# Designing an antibody Fv against AAR022Wp

The target is AAR022Wp, from Saccharomycetaceae.

Target sequence: MTEEPVTKKKRVEGRDGVRPSPTADEPGMPRSTLYISNLNDQVKISTLRTNLYLLFSTFGEVLRIAMSPKLRGQAFVVLSTVDEANLAMISLKDESFFGKPLRIQFSKSDMKEV

Starting Fv: VH: QVQLQESGPGLVKPSETLSLTCTVSGGSISDDDSYWGWIRQPPGKGLEWIGSILNPSFTLYNPSLKSRVTISVDTSKNQFSLKMNSMTAADTAVYYCARQELLERRRKPGRNLFAFSYWGQGTLVTVSS VL: QSALTQPPSVSGAPGQRVAISCTGSSAINIGKGGVHWYQQLPRTAPKLLIYGNSDRPSGVPDRFSGSQSGTSASLVITGLQPEDEADYFCQSLDSRAGAWVFGTGTKVTVL

Co-folded model of the target and the binder:
Amino acid sequence: MTEEPVTKKKRVEGRDGVRPSPTADEPGMPRSTLYISNLNDQVKISTLRTNLYLLFSTFGEVLRIAMSPKLRGQAFVVLSTVDEANLAMISLKDESFFGKPLRIQFSKSDMKEV
Amino acid sequence: QVQLQESGPGLVKPSETLSLTCTVSGGSISDDDSYWGWIRQPPGKGLEWIGSILNPSFTLYNPSLKSRVTISVDTSKNQFSLKMNSMTAADTAVYYCARQELLERRRKPGRNLFAFSYWGQGTLVTVSS
Amino acid sequence: QSALTQPPSVSGAPGQRVAISCTGSSAINIGKGGVHWYQQLPRTAPKLLIYGNSDRPSGVPDRFSGSQSGTSASLVITGLQPEDEADYFCQSLDSRAGAWVFGTGTKVTVL
Repeated sequence: MTEEPVTKKKRVEGRDGVRPSPTADEPGMPRSTLYISNLNDQVKISTLRTNLYLLFSTFGEVLRIAMSPKLRGQAFVVLSTVDEANLAMISLKDESFFGKPLRIQFSKSDMKEV
Repeated sequence: QVQLQESGPGLVKPSETLSLTCTVSGGSISDDDSYWGWIRQPPGKGLEWIGSILNPSFTLYNPSLKSRVTISVDTSKNQFSLKMNSMTAADTAVYYCARQELLERRRKPGRNLFAFSYWGQGTLVTVSS
Repeated sequence: QSALTQPPSVSGAPGQRVAISCTGSSAINIGKGGVHWYQQLPRTAPKLLIYGNSDRPSGVPDRFSGSQSGTSASLVITGLQPEDEADYFCQSLDSRAGAWVFGTGTKVTVL
């Protein structure tokens, strides 16, 4: 029996459930949550969130993306494992995203699924 | 039912720039949550990924080709394009455009994976002096 | 130079089972990137046959199956039919290089 592939739109993470503490200059301990900075803040937050989901889905299972208007140009991306988060960081380091080089660090604290 | 069709010259002189265009129908390049990519296949040989664009946020290139490749999108024409500089005889190949969809795994909710789910018919590009 | 190695050819009689291996080099961990398989009939574009190690897109018969163990993935064709004569490529992500890589390819011949 041939089963049809599941072709559907990506899942877009909903609202932020937790306000993690950003860490600007410190390399953090390996964690499953990544802190992203230097995002193009001329791009709508909803557009950034969708594209971050797609981009990080290349490298791992994205559980949640947290963004806030109060934290311009910043986002937290929660991946299912530390190994996936580390791979995404290594693969995306300094790559251009909406015309600006990504800055990626391990988050100072973990975010849990909400 | 997305369809892709490559267009461009079939013959390029050495050292010149290849310019190919992929026209997308049955879907919108600007509305999709997909990478749009280029793959090539030298005659009788295997497949080599060239690069893919997640329009307009990000472009990922094969590191071996990155210095001479540019991928771009024209959303008004529902097209994406490949430019490859400094062509040599080693670049003779069939060039394919493709859509990489984020596909959900069945019965294992978890990591979704990008796969080359739709391909154009391919266009032969010969580099000849 | 491909990071994914496949046997150059395999063959079988109609109705038989053939298997195609796909083995990652030391630079690629097949278990983390998920393996996709493509069928390329003569003079045609590749078609997605298996994704995520084992899932079949619509229209692919269940005699095609895939699996992964350790550093290798496998595509199995049971009940081999003449129309299965084609080239087969595995494909995965090399996350260290940030590159999608295809295997070296396997020609399946139906005897």

Every structure and outcome here is computed by a prediction model, and none is measured in an experiment.

## The heavy-chain CDR-H2 and CDR-H3 loops

Step 1. H: and L: mark the binder's heavy and light chains, target residues have no prefix, and each chain is numbered sequentially. H:S57, in CDR-H2, hydrogen-bonds to N51, rests against F97 and F98, and shares a backbone hydrogen bond with F98. H:L103, in CDR-H3, has no lasting contact. What do H:S57R and H:L103Y do?

Prediction: The variant scores far below the starting design, which remains the template. The model cannot place it reliably. Arginine may be too long for a position so close to the target's backbone, though the swaps cannot be separated.

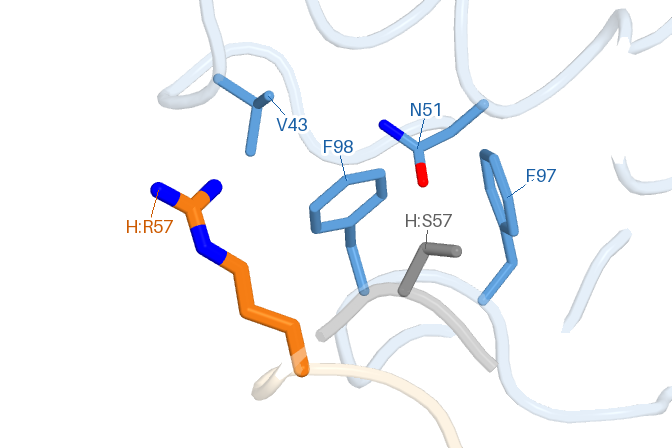
H:S57R, laid onto the template's pose near N51, F97 and F98, with the old side chain gray, the new one orange and target residues blue. Only one of the repeated predictions is pictured each time, with dashes for its possible hydrogen bonds; some don't hold up in repeat predictions, and the text doesn't count them.

Step 2. In CDR-H3, H:G110 grazes E61, while H:F114 lies against the helix residues L54, S57 and T58. How does the design fare with H:G110D and H:F114L?

Prediction: The modelled interaction gets much weaker, and no dependable complex emerges. Leucine may cover too little of the helix, or aspartate may repel E61.

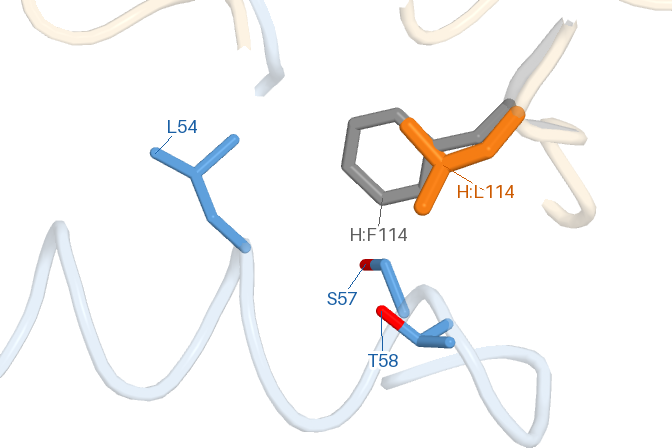
H:F114L, laid onto the template's pose beside L54, S57 and T58.

Step 3. H:P56 sits against F98, whereas H:R106 and the CDR-L2 residues L:P57 and L:S58 make no regular contact. What follows from H:P56L, H:R106M, L:P57G and L:S58D?

Prediction: Predicted affinity decreases sharply, and the binding geometry is uncertain. Removing two prolines could loosen the loops, but the contacts do not identify a cause.

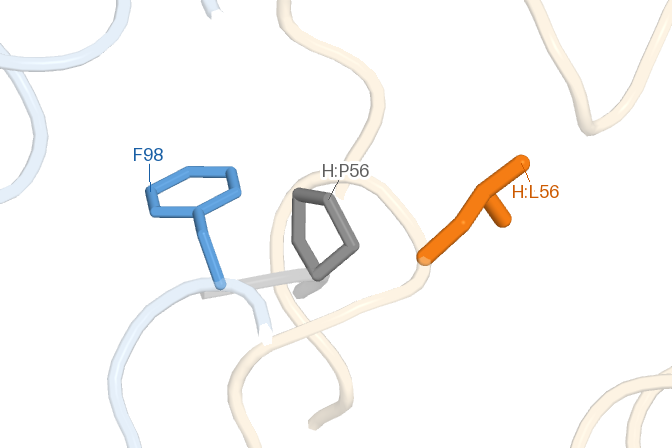
H:P56L beside F98.

Step 4. In CDR-H2, H:L54 meets L54 and L55, and H:F58 meets L55, L92 and E95. H:G110 skims E61, and the framework residue L:Y51 has no consistent partner. What about H:L54M, H:F58Y, H:G110H and L:Y51V together?

Prediction: The set is predicted to destabilize the complex severely, leaving no trustworthy pose. A tyrosine hydroxyl might sit poorly among the target's leucines, but any of the swaps could contribute.

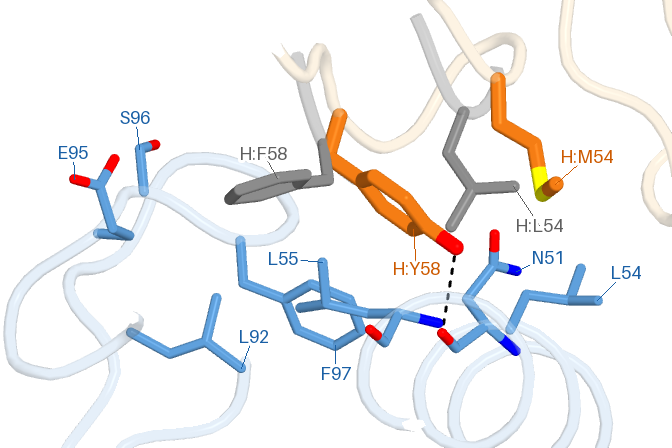
H:F58Y and H:L54M near L54, L55, L92, E95 and F97.

Step 5. H:F58 lies on L55, L92 and E95, while H:E101, H:R106 and L:S58 hold no steady contacts. Where do H:F58Q, H:E101P, H:R106Y and L:S58D lead?

Prediction: This variant falls far below the template, still the starting design, and its placement is unresolved. Polar glutamine is probably a poor partner for leucines, and proline may also distort CDR-H3.

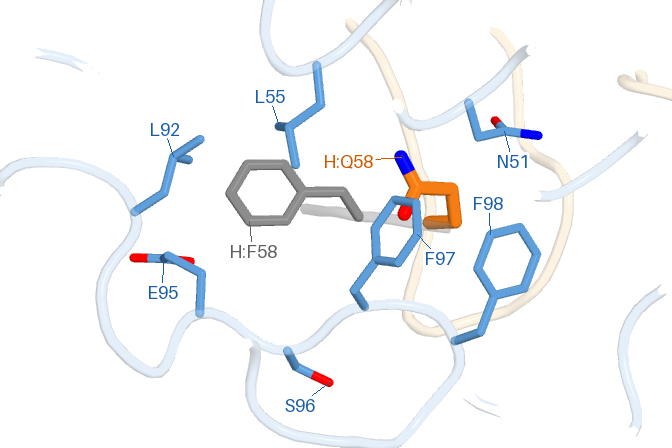
H:F58Q near L55, L92, E95 and F97.

## CDR-H1 and the light-chain contacts

Step 6. H:D33, in CDR-H1, only brushes L54. Does the small swap H:D33N matter?

Prediction: Predicted affinity increases, and H:D33N enters the template. The asparagine settles against L54. It keeps roughly the shape of aspartate without the charge, which probably makes it easier to bury beside a leucine.

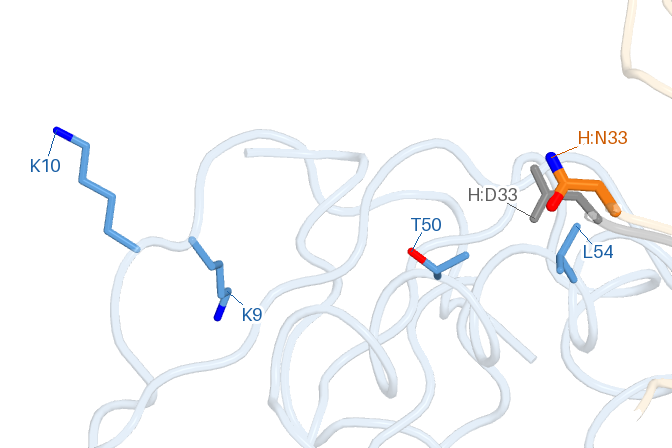
H:D33N with T50, L54, K9 and K10.

Step 7. H:L54 contacts L54 and L55, H:S57 bonds to N51 and F98, H:N112 hydrogen-bonds to Y53, and L:K32 in CDR-L1 forms a salt bridge with D83. What happens with H:L54F, H:S57R, H:N112V and L:K32N?

Prediction: The modelled interaction gets far weaker, with no credible arrangement of the partners. Valine cannot supply a side-chain hydrogen bond, nor asparagine a salt bridge. H:S57R again accompanies a large loss, though never on its own.

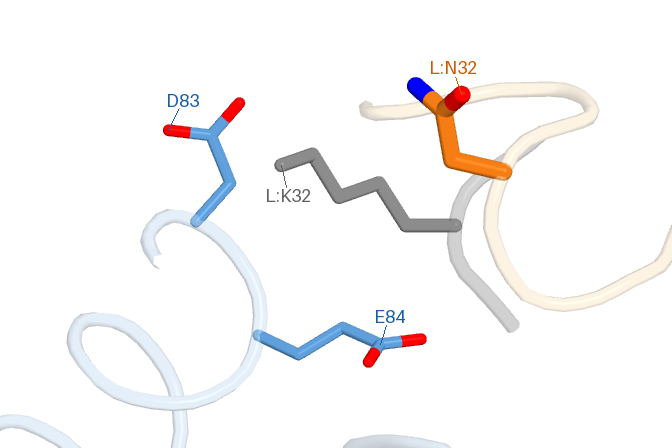
L:K32N, laid onto the template's pose near D83 and E84.

Step 8. H:P56 rests on F98, and H:S57 contacts N51, F97 and F98. H:E104 has no stable partner, and L:S95 in CDR-L3 just reaches L87. How do H:P56E, H:S57A, H:E104Q and L:S95T turn out?

Prediction: The variant scores above the template, and all four swaps carry forward. H:A57 keeps the packing and the backbone bond to F98. It loses the hydrogen bond to N51, but H:N55 now makes one. H:E56 only grazes F98, and L:T95 takes over from L:L93 against L87. Position H:57 seems to need small size more than a hydroxyl, although no single swap can claim the gain.

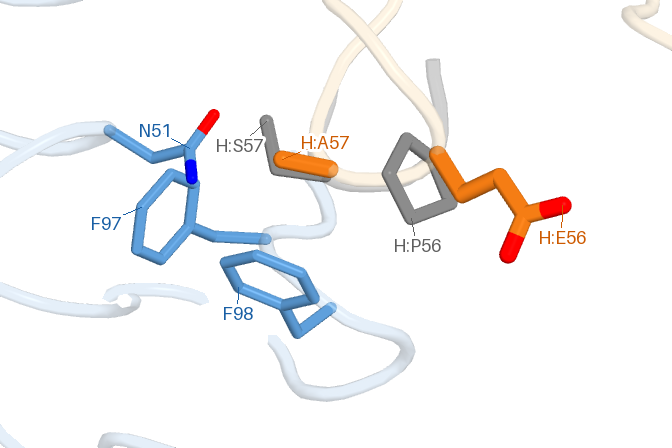
H:S57A and H:P56E beside N51, F97 and F98.

## The target helix around L54 and its neighbors

Step 9. H:L54 covers L54 and L55, and H:F114 covers L54, S57 and T58. What comes of shrinking one and enlarging the other, with H:L54A and H:F114W?

Prediction: The pair is predicted to destabilize the complex and is dropped. H:A54 makes only a glancing contact with N51. H:W114 hydrogen-bonds to the L54 backbone, as H:Y35 now does, but leaves T58. H:F58 trades L92 for N51 and L54, H:A57 loses F97, and the bond from H:N55 to N51 disappears. The new bonds apparently do not repay what is lost, perhaps because alanine leaves a gap.

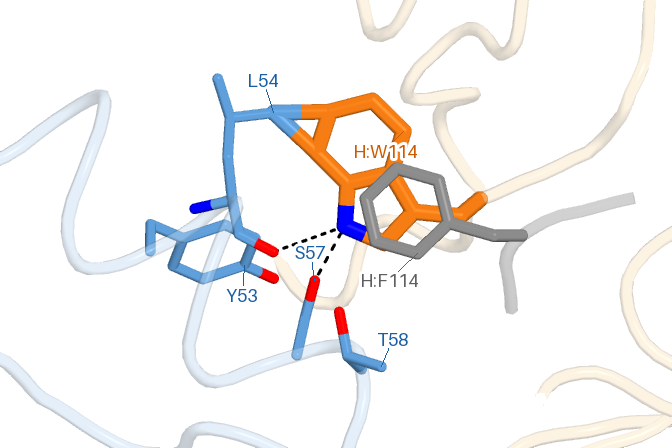
H:F114W near Y53, L54, S57 and T58.

Step 10. H:L102, in CDR-H3, leans on Y53 and S57. What is the effect of H:L102S alone?

Prediction: Predicted affinity decreases steeply, so the leucine stays. Serine makes no lasting contact, and H:F114 loses S57. New contacts from H:N112 to S57 and from L:L93 to F59 do not compensate. The leucine's nonpolar bulk probably both covers the helix and supports neighboring loop residues.

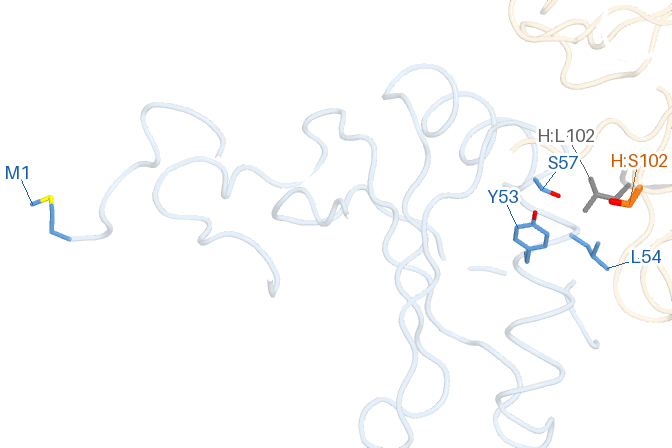
H:L102S near Y53, L54 and S57.

Step 11. H:F58 touches L55, L92 and E95, and H:F114 touches L54, S57 and T58. How does the complex respond to H:F58I and H:F114Y?

Prediction: The modelled interaction gets stronger, and both swaps join the template. H:I58 keeps L55 and now meets the strand residues S96 and F97 in place of L92 and E95. H:Y114 hydrogen-bonds to the L54 backbone while retaining S57 and T58, although H:L102 loses Y53. Isoleucine plausibly fits well between helix and strand, and tyrosine adds a bond without giving up T58 as the tryptophan variant did. Either or both may explain the gain.

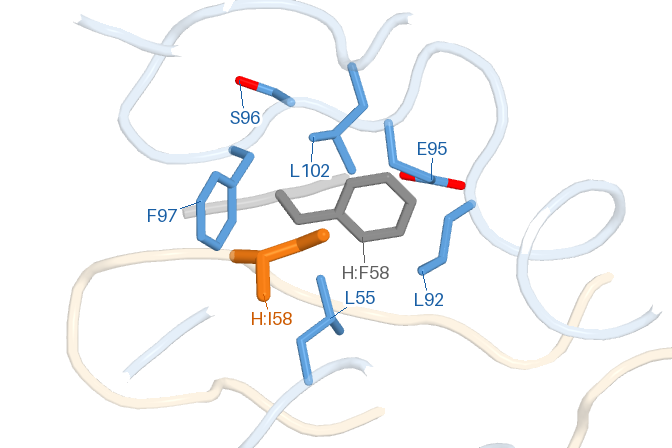
H:F58I among L55, L92, E95, S96 and F97.

## Polar contacts around D83, E61 and T58

Step 12. L:K32 forms a salt bridge with D83. What does L:K32R, which keeps the charge, change?

Prediction: The variant scores about level with the template, which keeps lysine. Arginine makes only faint contact with D83, suggesting that this exact salt bridge is dispensable, at least while a positive charge remains nearby.

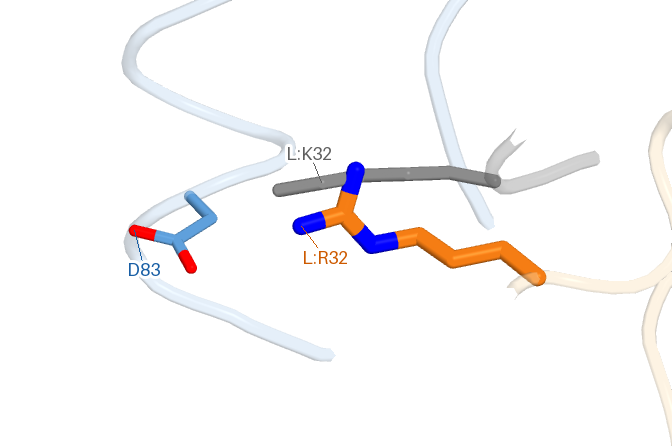
L:K32R near D83.

Step 13. H:L54 sits on L54 and L55. H:R111 hydrogen-bonds to the S57 backbone and lies along G60 and E61, while H:G110 and L:S58 have no regular partners. What do H:L54F, H:G110A, H:R111N and L:S58I bring?

Prediction: Predicted affinity decreases, and the template stands. H:F54 still meets both leucines, but H:N111 keeps only E61. The binder shifts, gaining contacts with T58, F59 and E95 while H:N55 loses its bond to N51 and H:A57 loses packing with N51 and F97. The bulkier ring may displace CDR-H2, or asparagine may be too short to anchor CDR-H3.

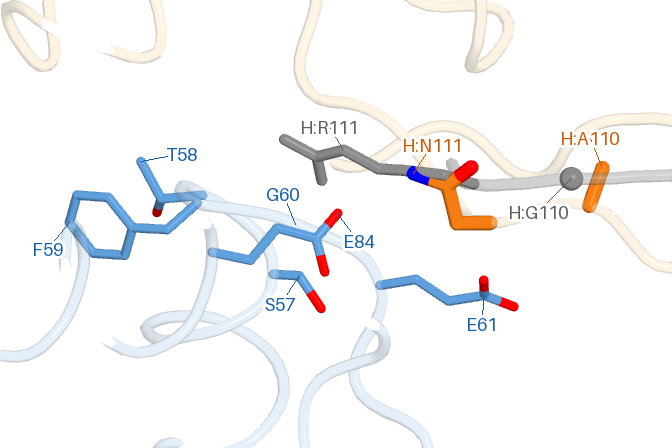
H:R111N and H:G110A near S57, G60 and E61.

Step 14. H:Y35, in CDR-H1, hydrogen-bonds to T58, and L:G33 makes no persistent contact. How do H:Y35F and L:G33S compare with the template?

Prediction: They score below it and are not kept. The pose moves, and H:F35 only skims L54, L55 and T58. Losing the hydroxyl that bonds to T58 is the likeliest reason, though L:G33S may contribute.

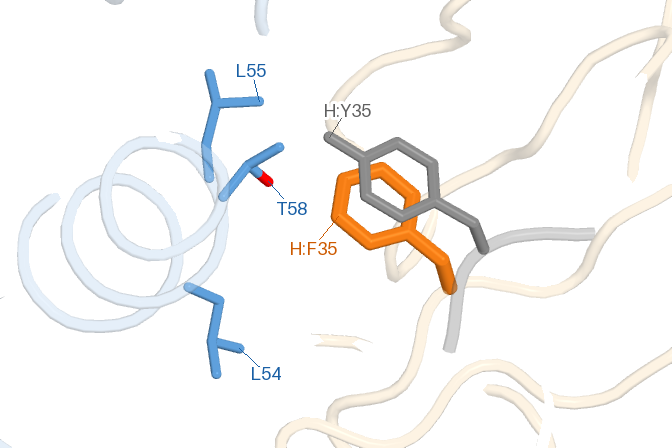
H:Y35F near L54, L55 and T58.

Step 15. H:I58 contacts L55, S96 and F97, and H:Y114 bonds to the L54 backbone and covers S57 and T58. L:K32 pairs with D83, while H:G110 has no steady partner. What results from H:I58Q, H:G110E, H:Y114L and L:K32N?

Prediction: The modelled interaction gets much weaker, and the model finds no convincing complex. The swaps remove a hydrophobic side chain, an aromatic ring and a positive charge, and add an acid near E61. Similar changes accompanied earlier large losses, but their shares remain unknown.

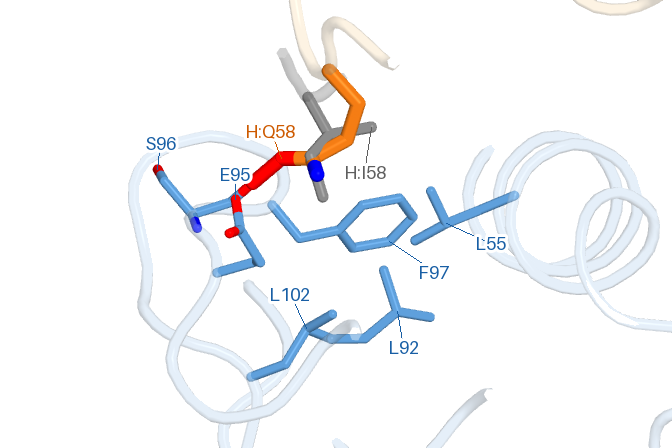
H:I58Q near L55, S96 and F97.

## What this target wants

The best design is the template from step 11, carrying H:D33N, H:P56E, H:S57A, H:F58I, H:E104Q, H:F114Y and L:S95T. It scores far above the start, with a confidently predicted interface.

Final Fv: VH: QVQLQESGPGLVKPSETLSLTCTVSGGSISDDNSYWGWIRQPPGKGLEWIGSILNEAITLYNPSLKSRVTISVDTSKNQFSLKMNSMTAADTAVYYCARQELLQRRRKPGRNLYAFSYWGQGTLVTVSS VL: QSALTQPPSVSGAPGQRVAISCTGSSAINIGKGGVHWYQQLPRTAPKLLIYGNSDRPSGVPDRFSGSQSGTSASLVITGLQPEDEADYFCQSLDTRAGAWVFGTGTKVTVL

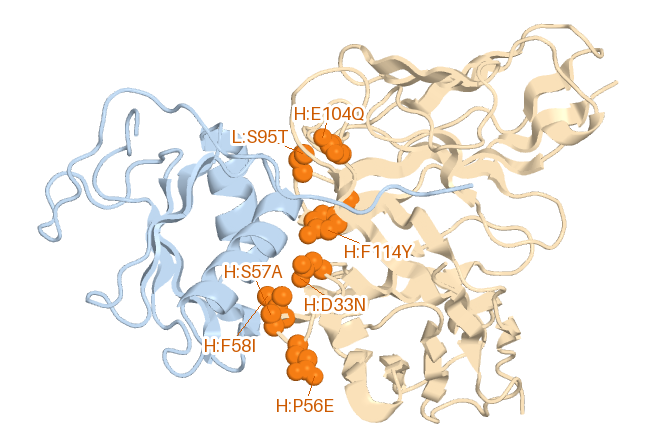
The whole final complex, with the target pale blue, the binder pale orange and side chains that differ from the start as orange spheres.

The predictions favor covering the helix from N51 to F59 with nonpolar side chains and a few well-placed hydrogen bonds. That means leucine at H:54 against L54 and L55, leucine at H:102 against S57, tyrosine at H:35 bonding to T58, and tyrosine at H:114 bonding to the L54 backbone. Single swaps give the clearest support to keeping H:L102 and to neutral asparagine over aspartate at H:33.

Near F97 and F98, they favor a small residue at H:57 that preserves the backbone bond, a hydrophobic one such as isoleucine at H:58, and H:N55 bonding to N51. Around this core, the best design keeps H:R111 along G60 and E61, L:L93 on F59, L:W100 on T58, and salt bridges from H:K66 to E95 and L:K32 to D83. Arginine serves about equally at L:32.

The predictions argue against serine at H:102. They also disfavor arginine at H:57, glutamine at H:58, leucine at H:114, asparagine at L:32 and replacements of H:L54 or H:G110, though less certainly, since these swaps always came with others.